# Designing a nanobody against a histidine phosphatase family protein

The target is a histidine phosphatase family protein from Alphaproteobacteria.

Target sequence: MALTLLRHTTPDVAPGICYGRTDLDVVDTFAEEAARVVVSLPRIDRIFSSPLMRCASLADFVGEQTGLSPIRDDRLIEMDFGRWEMQAWGDLPRHELDAWANDFLDARPHGGESVAELTARTRAAIS

Starting nanobody, numbered sequentially along the chain: QVQLQESGGGLVQAGGSLRLSCTASGRGQGLPLMGWFRQAPGKDREFVAAISWSGGSTDNAGSVKGRFTISRDNAKNTVYLQMNSLKPEDTAVYYCAAAFQLETRSPNGYAYWGQGTQVTVSS

Modelled complex:
Amino acid sequence: MALTLLRHTTPDVAPGICYGRTDLDVVDTFAEEAARVVVSLPRIDRIFSSPLMRCASLADFVGEQTGLSPIRDDRLIEMDFGRWEMQAWGDLPRHELDAWANDFLDARPHGGESVAELTARTRAAIS
Amino acid sequence: QVQLQESGGGLVQAGGSLRLSCTASGRGQGLPLMGWFRQAPGKDREFVAAISWSGGSTDNAGSVKGRFTISRDNAKNTVYLQMNSLKPEDTAVYYCAAAFQLETRSPNGYAYWGQGTQVTVSS
């Protein structure tokens, strides 16, 4: 069994903004970006996708090109950054950033998900 | 607490070279992206170069491509900017920065910043 991982295309958000579970759409160059992704794909039999628009849009594009119907899986949603969502990384509270940096796997200073929680649900999705 | 400290700035003649260093403390170099920015008097802070924590991916601004090389030594928790063929236009305060994102040229994407080191290139 082979697994190919794809990152979503450019989201419609200013550079340097923290996002994870926020449901951002894609920019107007999406079709060009998605076409480049499809050119480099190996042969695939199944498509799984986060339900977030930026991921689902790419999955639907690939599905159209391959004749496959993508399956949505909430466990593939990006990390929930809680209160940090939609703020610039440079504007985040210093002590919260330090708490995260000092305990990267388990800390949740933003009130969202830890890296450990994200890892567990992602591993469950691909097993 | 994460702290970044730059060193290696100074005065140099055009055509010369300098090597800047940035040493991280607190959590060390565990952040995914380390980069250099610069700010000339009266101008906005400008992206110079960035390097992934593994060292396998680098990004250089067009204005310094071919002249500046970013590198890192994880054992010393240090990131370097080798600046060759310096021009008066390179005169600026140089800032080291760290980000949790995998790639960004935006100052807004960098969470930690050093105090800056002055580089002055005389003609």

All structures and binding outcomes here are predictions drawn from a modelled interface, not measurements.

## What happens on changing the binder's phenylalanine 100 to glutamate and glutamine 101 to valine?

The modelled interface deteriorates sharply, leaving no reliable pose. In the parent sequence, Phe100 rests against target Trp89, Leu97, Trp100 and Phe104, and Gln101 against target Trp89. A carboxylate probably suits this hydrophobic patch poorly, though the valine may also contribute.

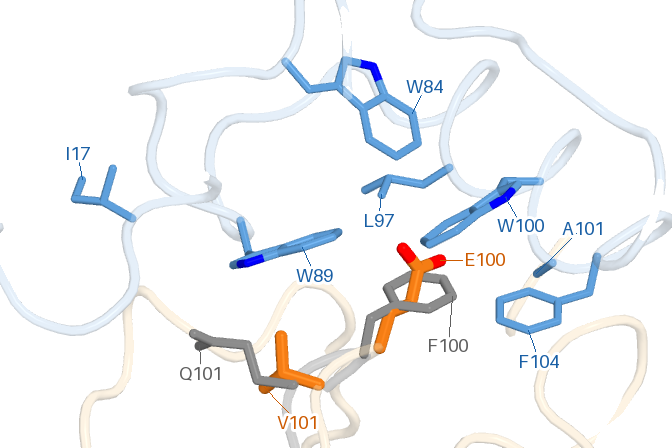
Glu100 and Val101 overlaid on the parent pose near target Trp89 and Trp100, with old side chains gray, new ones orange and target residues blue. Dashes in these pictures mark polar contacts in a single prediction; the text goes by what most predictions agree on, which may be fewer bonds.

## How does serine 106 to methionine, with alanine 111 to tryptophan, fare?

The predicted effect is strongly negative. Ser106 sits against target Pro15 and Ala111 against target Leu97, whereas the mutant cannot be placed confidently. One or both larger side chains may lack room.

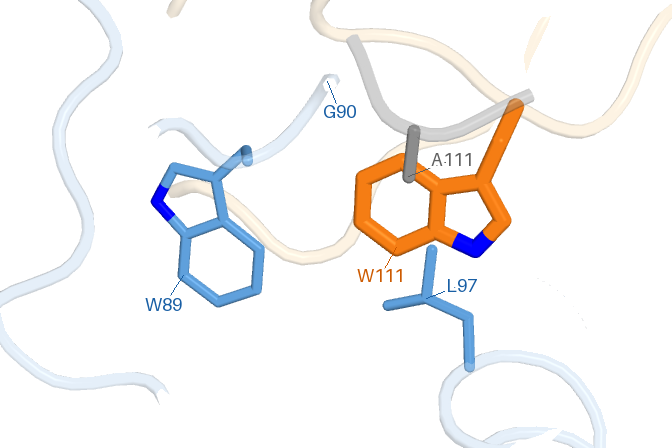
Alanine 111 to tryptophan, beside target Trp89, Gly90 and Leu97.

## What follows from glycine 109 to aspartate and tyrosine 112 to arginine?

Predicted binding falls steeply, and the pose becomes uncertain. Tyr112 lies against target Arg94 and Leu97 and hydrogen-bonds to Leu97 and Asp98; Gly109 grazes target Gly16 and Trp89. The new arginine might repel target Arg94.

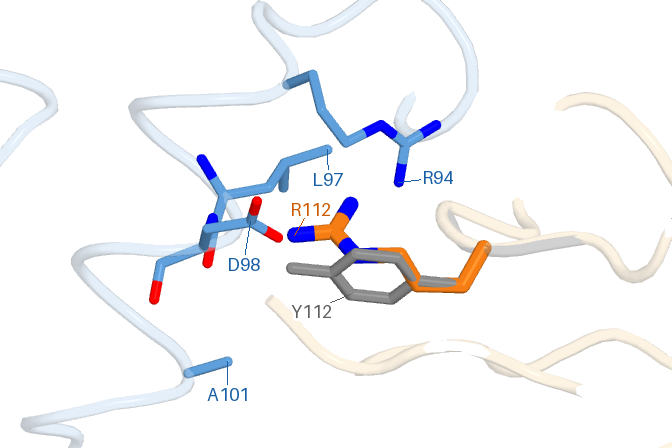
Arg112 overlaid on the parent pose near target Arg94, Leu97 and Asp98.

## What do leucine 102 to aspartate and asparagine 108 to arginine do?

The modelled interface improves, and this mutant becomes the parent sequence. Like asparagine, Arg108 touches target Ala88 and forms backbone hydrogen bonds with Trp89 and Gly90. Asp102 brushes target Arg7, where leucine had no steady partner. Such similar contacts leave the gain unexplained.

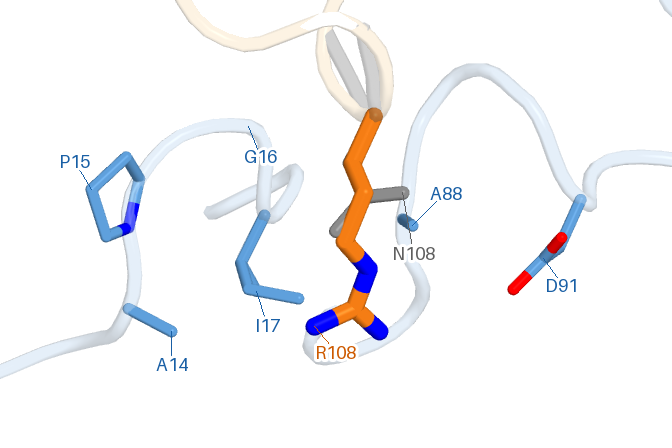
Asparagine 108 to arginine, near target Ala88 and Asp91.

## What about serine 106 to arginine, glycine 109 to serine and alanine 111 to lysine?

A large deterioration is predicted, with no dependable pose. All three side chains grow, and Lys111 puts a charge where alanine meets the target's hydrophobic Leu97. Crowding or charge burial could be responsible.

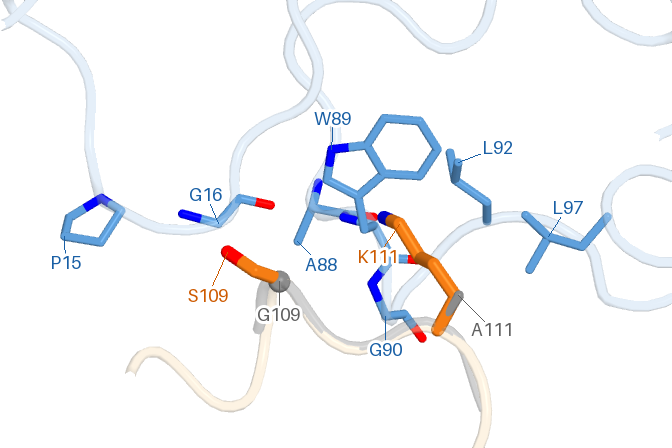
Lys111 and Ser109 overlaid on the parent pose near target Trp89 and Leu97.

## How do arginine 27 to serine and tyrosine 112 to phenylalanine affect the interface?

Their predicted effect is positive, and both are carried forward. Phe112 gives up the tyrosine's hydrogen bonds but still meets target Arg94 and Leu97, and reaches Ala101. Ser27 bonds to the backbone of target Ala101, which arginine only skimmed. Binder Gly26 and Gly28 gain hydrogen bonds to target Asn102 and Ala101 respectively. The hydroxyl thus appears dispensable, although neither change is isolated.

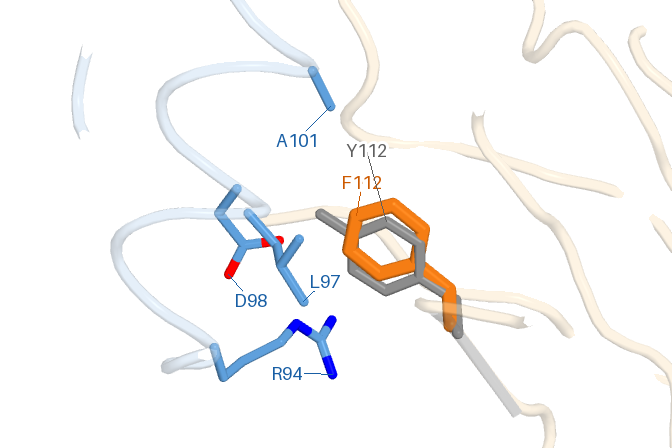
Tyrosine 112 to phenylalanine, among target Arg94, Leu97, Asp98 and Ala101.

## What comes of serine 27 to arginine, proline 32 to isoleucine and glycine 109 to alanine?

Together they improve the modelled interface, giving a new parent sequence. The restored Arg27 leans on target Asn102. The bonds from binder Gly26 and Gly28 disappear, while Gln29 now bonds to the backbones of target Ala101 and Phe104. Position 32 still lacks steady contact, and Ala109 touches as lightly as glycine did. Removing proline may let this loop, CDR1, settle differently.

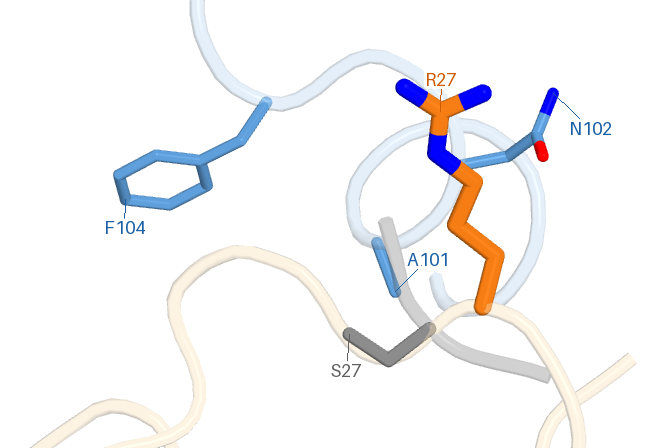
Serine 27 to arginine, beside target Ala101, Asn102 and Phe104.

## What happens with glycine 30 to asparagine, phenylalanine 100 to leucine and tyrosine 110 to serine?

The modelled interface deteriorates severely, and no clear pose emerges. Gly30 and Tyr110 make only glancing contact, while Phe100 nestles among target Trp89, Trp100, Ala101 and Phe104. Leucine, though hydrophobic, may fill this aromatic patch less well; the other changes could disturb the loops.

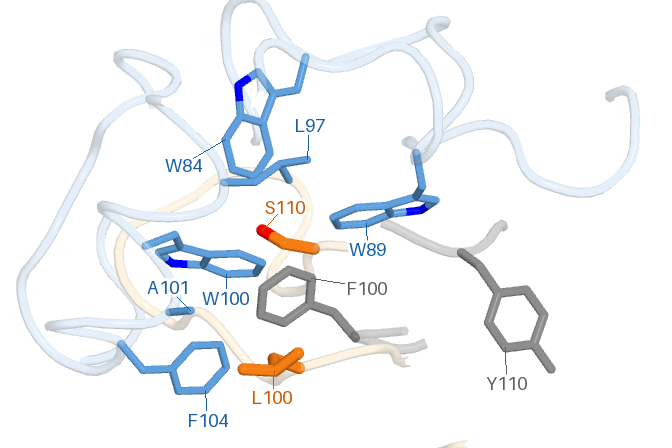
Leu100 and Ser110 overlaid on the parent pose, with target Trp89, Trp100 and Phe104.

## How do arginine 108 to glutamine, tyrosine 110 to arginine and phenylalanine 112 to lysine fare?

This mutant is predicted to bind far worse, and its placement is unresolved. Aromatic rings give way to positive charges, including where Phe112 meets target Arg94 and Leu97. Lost packing and repulsion are plausible causes.

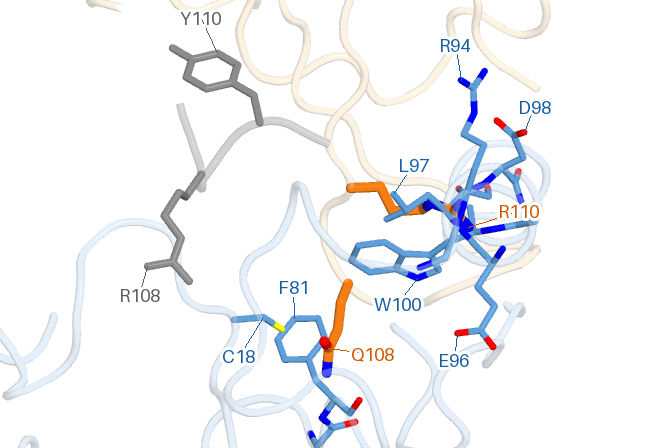
Gln108 and Arg110 overlaid on the parent pose, with target Arg94, Leu97 and Asp98.

## What do arginine 27 to leucine and arginine 108 to serine do?

The predicted effect is negative. Leu27 loses arginine's contact with target Asn102, and binder Gln29 loses its bonds to target Ala101 and Phe104. Ser108 keeps its backbone bonds and trades packing against target Ala88 for a hydrogen bond to Pro15. A loosened CDR1 may explain the decline.

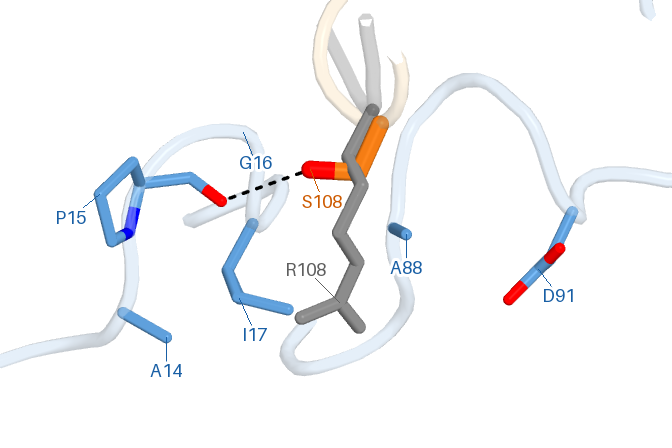
Arginine 108 to serine, near target Pro15 and Ala88.

## What follows from glycine 30 to arginine, alanine 109 to threonine and phenylalanine 112 to isoleucine?

Modelled binding drops greatly, without a trustworthy pose. Branched isoleucine may not reproduce the flat ring's fit against target Arg94 and Leu97, and the other changes add bulk where small residues skim the target.

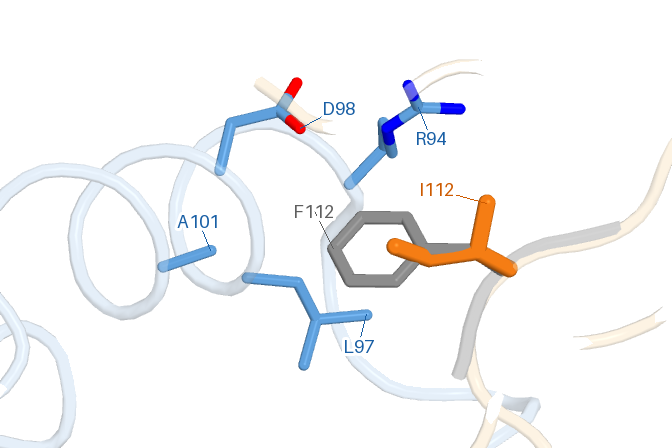
Ile112 overlaid on the parent pose near target Arg94 and Leu97.

## What about glutamate 103 to aspartate and arginine 108 to histidine?

The modelled interface deteriorates. Glu103 lies against target Pro15 and bonds to the backbone of Gly16; Asp103 does neither, probably because it is shorter. His108 retains the backbone bonds but loses contact with target Ala88.

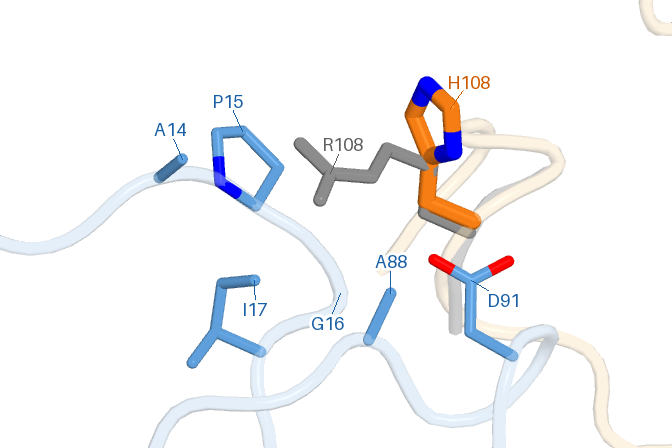
Arginine 108 to histidine, near target Ala88 and Asp91.

## How do glutamine 29 to threonine and alanine 109 to tryptophan affect the interface?

Their predicted effect is heavily negative. Of glutamine's contacts, Thr29 keeps only the backbone bond to target Ala101. Trp109 presses against target Pro15, Gly16 and Trp89, but binder Glu103 and Ser106 lose their hold on that Pro15 loop. The large ring seems to displace its neighbours.

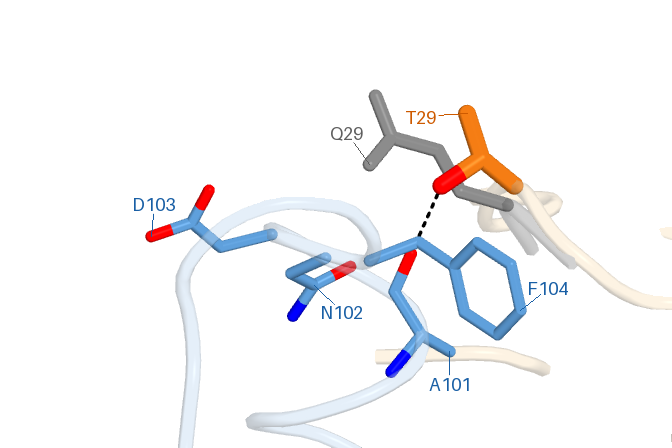
Glutamine 29 to threonine, beside target Ala101 and Phe104.

## What comes of glycine 30 to leucine and tyrosine 110 to histidine?

The modelled interface becomes much worse, and the pose shifts. Leu30 loses glycine's faint contact with target Phe104, while His110 stays as peripheral as tyrosine. Binder Gln29 and Phe100 no longer rest on target Ala101, suggesting an indirect effect through loop shape.

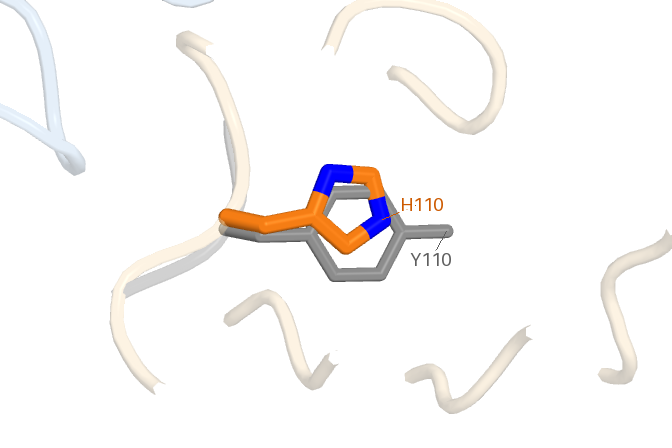
Tyrosine 110 to histidine, with no target residue close enough to be drawn.

## What happens with serine 106 to arginine and arginine 108 to leucine?

Predicted binding weakens. Both positions keep their contacts, yet binder Glu103 lets go of target Pro15 and Gly16. Relocating the positive charge may draw the glutamate out of place.

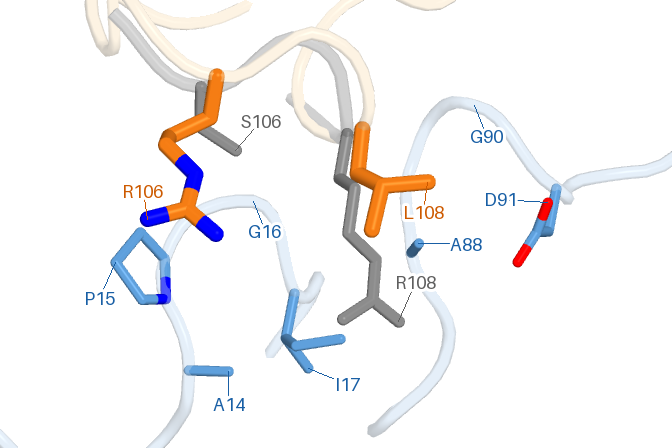
The changes to Leu108 and Arg106, near target Pro15, Gly16 and Ala88.

## How do phenylalanine 100 to tyrosine, alanine 109 to valine and tyrosine 110 to leucine fare?

The predicted effect is strongly negative, with no convincing pose. Tyrosine adds a hydroxyl that the hydrophobic patch around target Trp89 and Trp100 may not accommodate. Valine could also crowd target Gly16, and leucine could alter the loop.

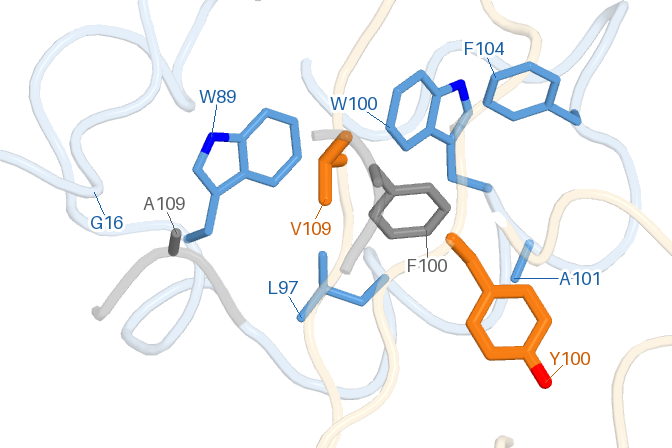
Tyr100 and Val109 overlaid on the parent pose near target Gly16, Trp89 and Trp100.

## What do glutamine 29 to leucine, arginine 108 to tyrosine and phenylalanine 112 to tyrosine do?

The modelled interface deteriorates greatly. Leu29 touches target Phe104 but loses glutamine's hydrogen bonds, and binder Phe100 parts from that same target residue. Tyr108 keeps arginine's contacts, and Tyr112 regains bonds to target Leu97 and Asp98. These apparently cannot offset the losses around target Phe104.

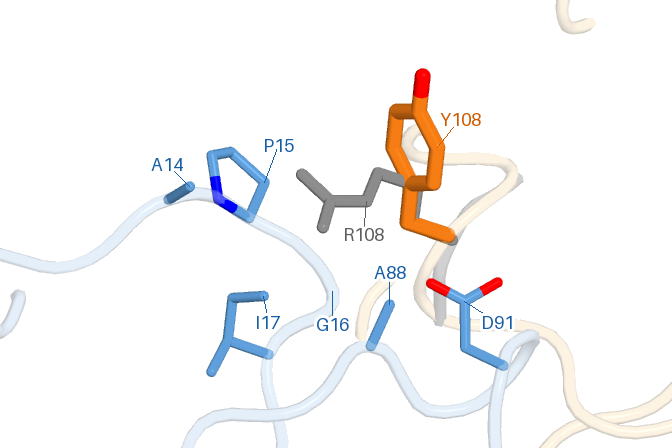
Arginine 108 to tyrosine, near target Pro15, Ala88 and Asp91.

## What does this target want from a binder?

The best design is predicted to bind far better than the start. It carries proline 32 to isoleucine, leucine 102 to aspartate, asparagine 108 to arginine, glycine 109 to alanine and tyrosine 112 to phenylalanine.

Its sequence: QVQLQESGGGLVQAGGSLRLSCTASGRGQGLILMGWFRQAPGKDREFVAAISWSGGSTDNAGSVKGRFTISRDNAKNTVYLQMNSLKPEDTAVYYCAAAFQDETRSPRAYAFWGQGTQVTVSS

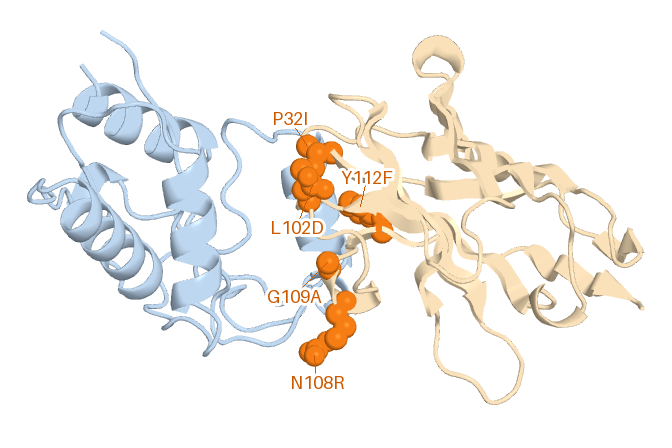
The final complex, with the target pale blue, the binder pale orange and side chains that differ from the start as orange spheres.

The predictions favor a hydrophobic centre in CDR3: Phe100 against target Trp89, Trp100, Ala101 and Phe104, a small Ala111 against target Leu97, and Phe112 against target Arg94 and Leu97. Around it, they favor polar side chains long enough to reach the target's backbone, namely Gln29 and Glu103, with Arg27 beside target Asn102. Binder position 108 bonds through its own backbone to target Trp89 and Gly90, and the best designs have arginine there.

The predictions disfavor mutants with charge at binder positions 100, 111 or 112, bulk at 30, 106 or 109, or a replacement for Tyr110. Because every mutant combines changes, these preferences for single positions remain inferences.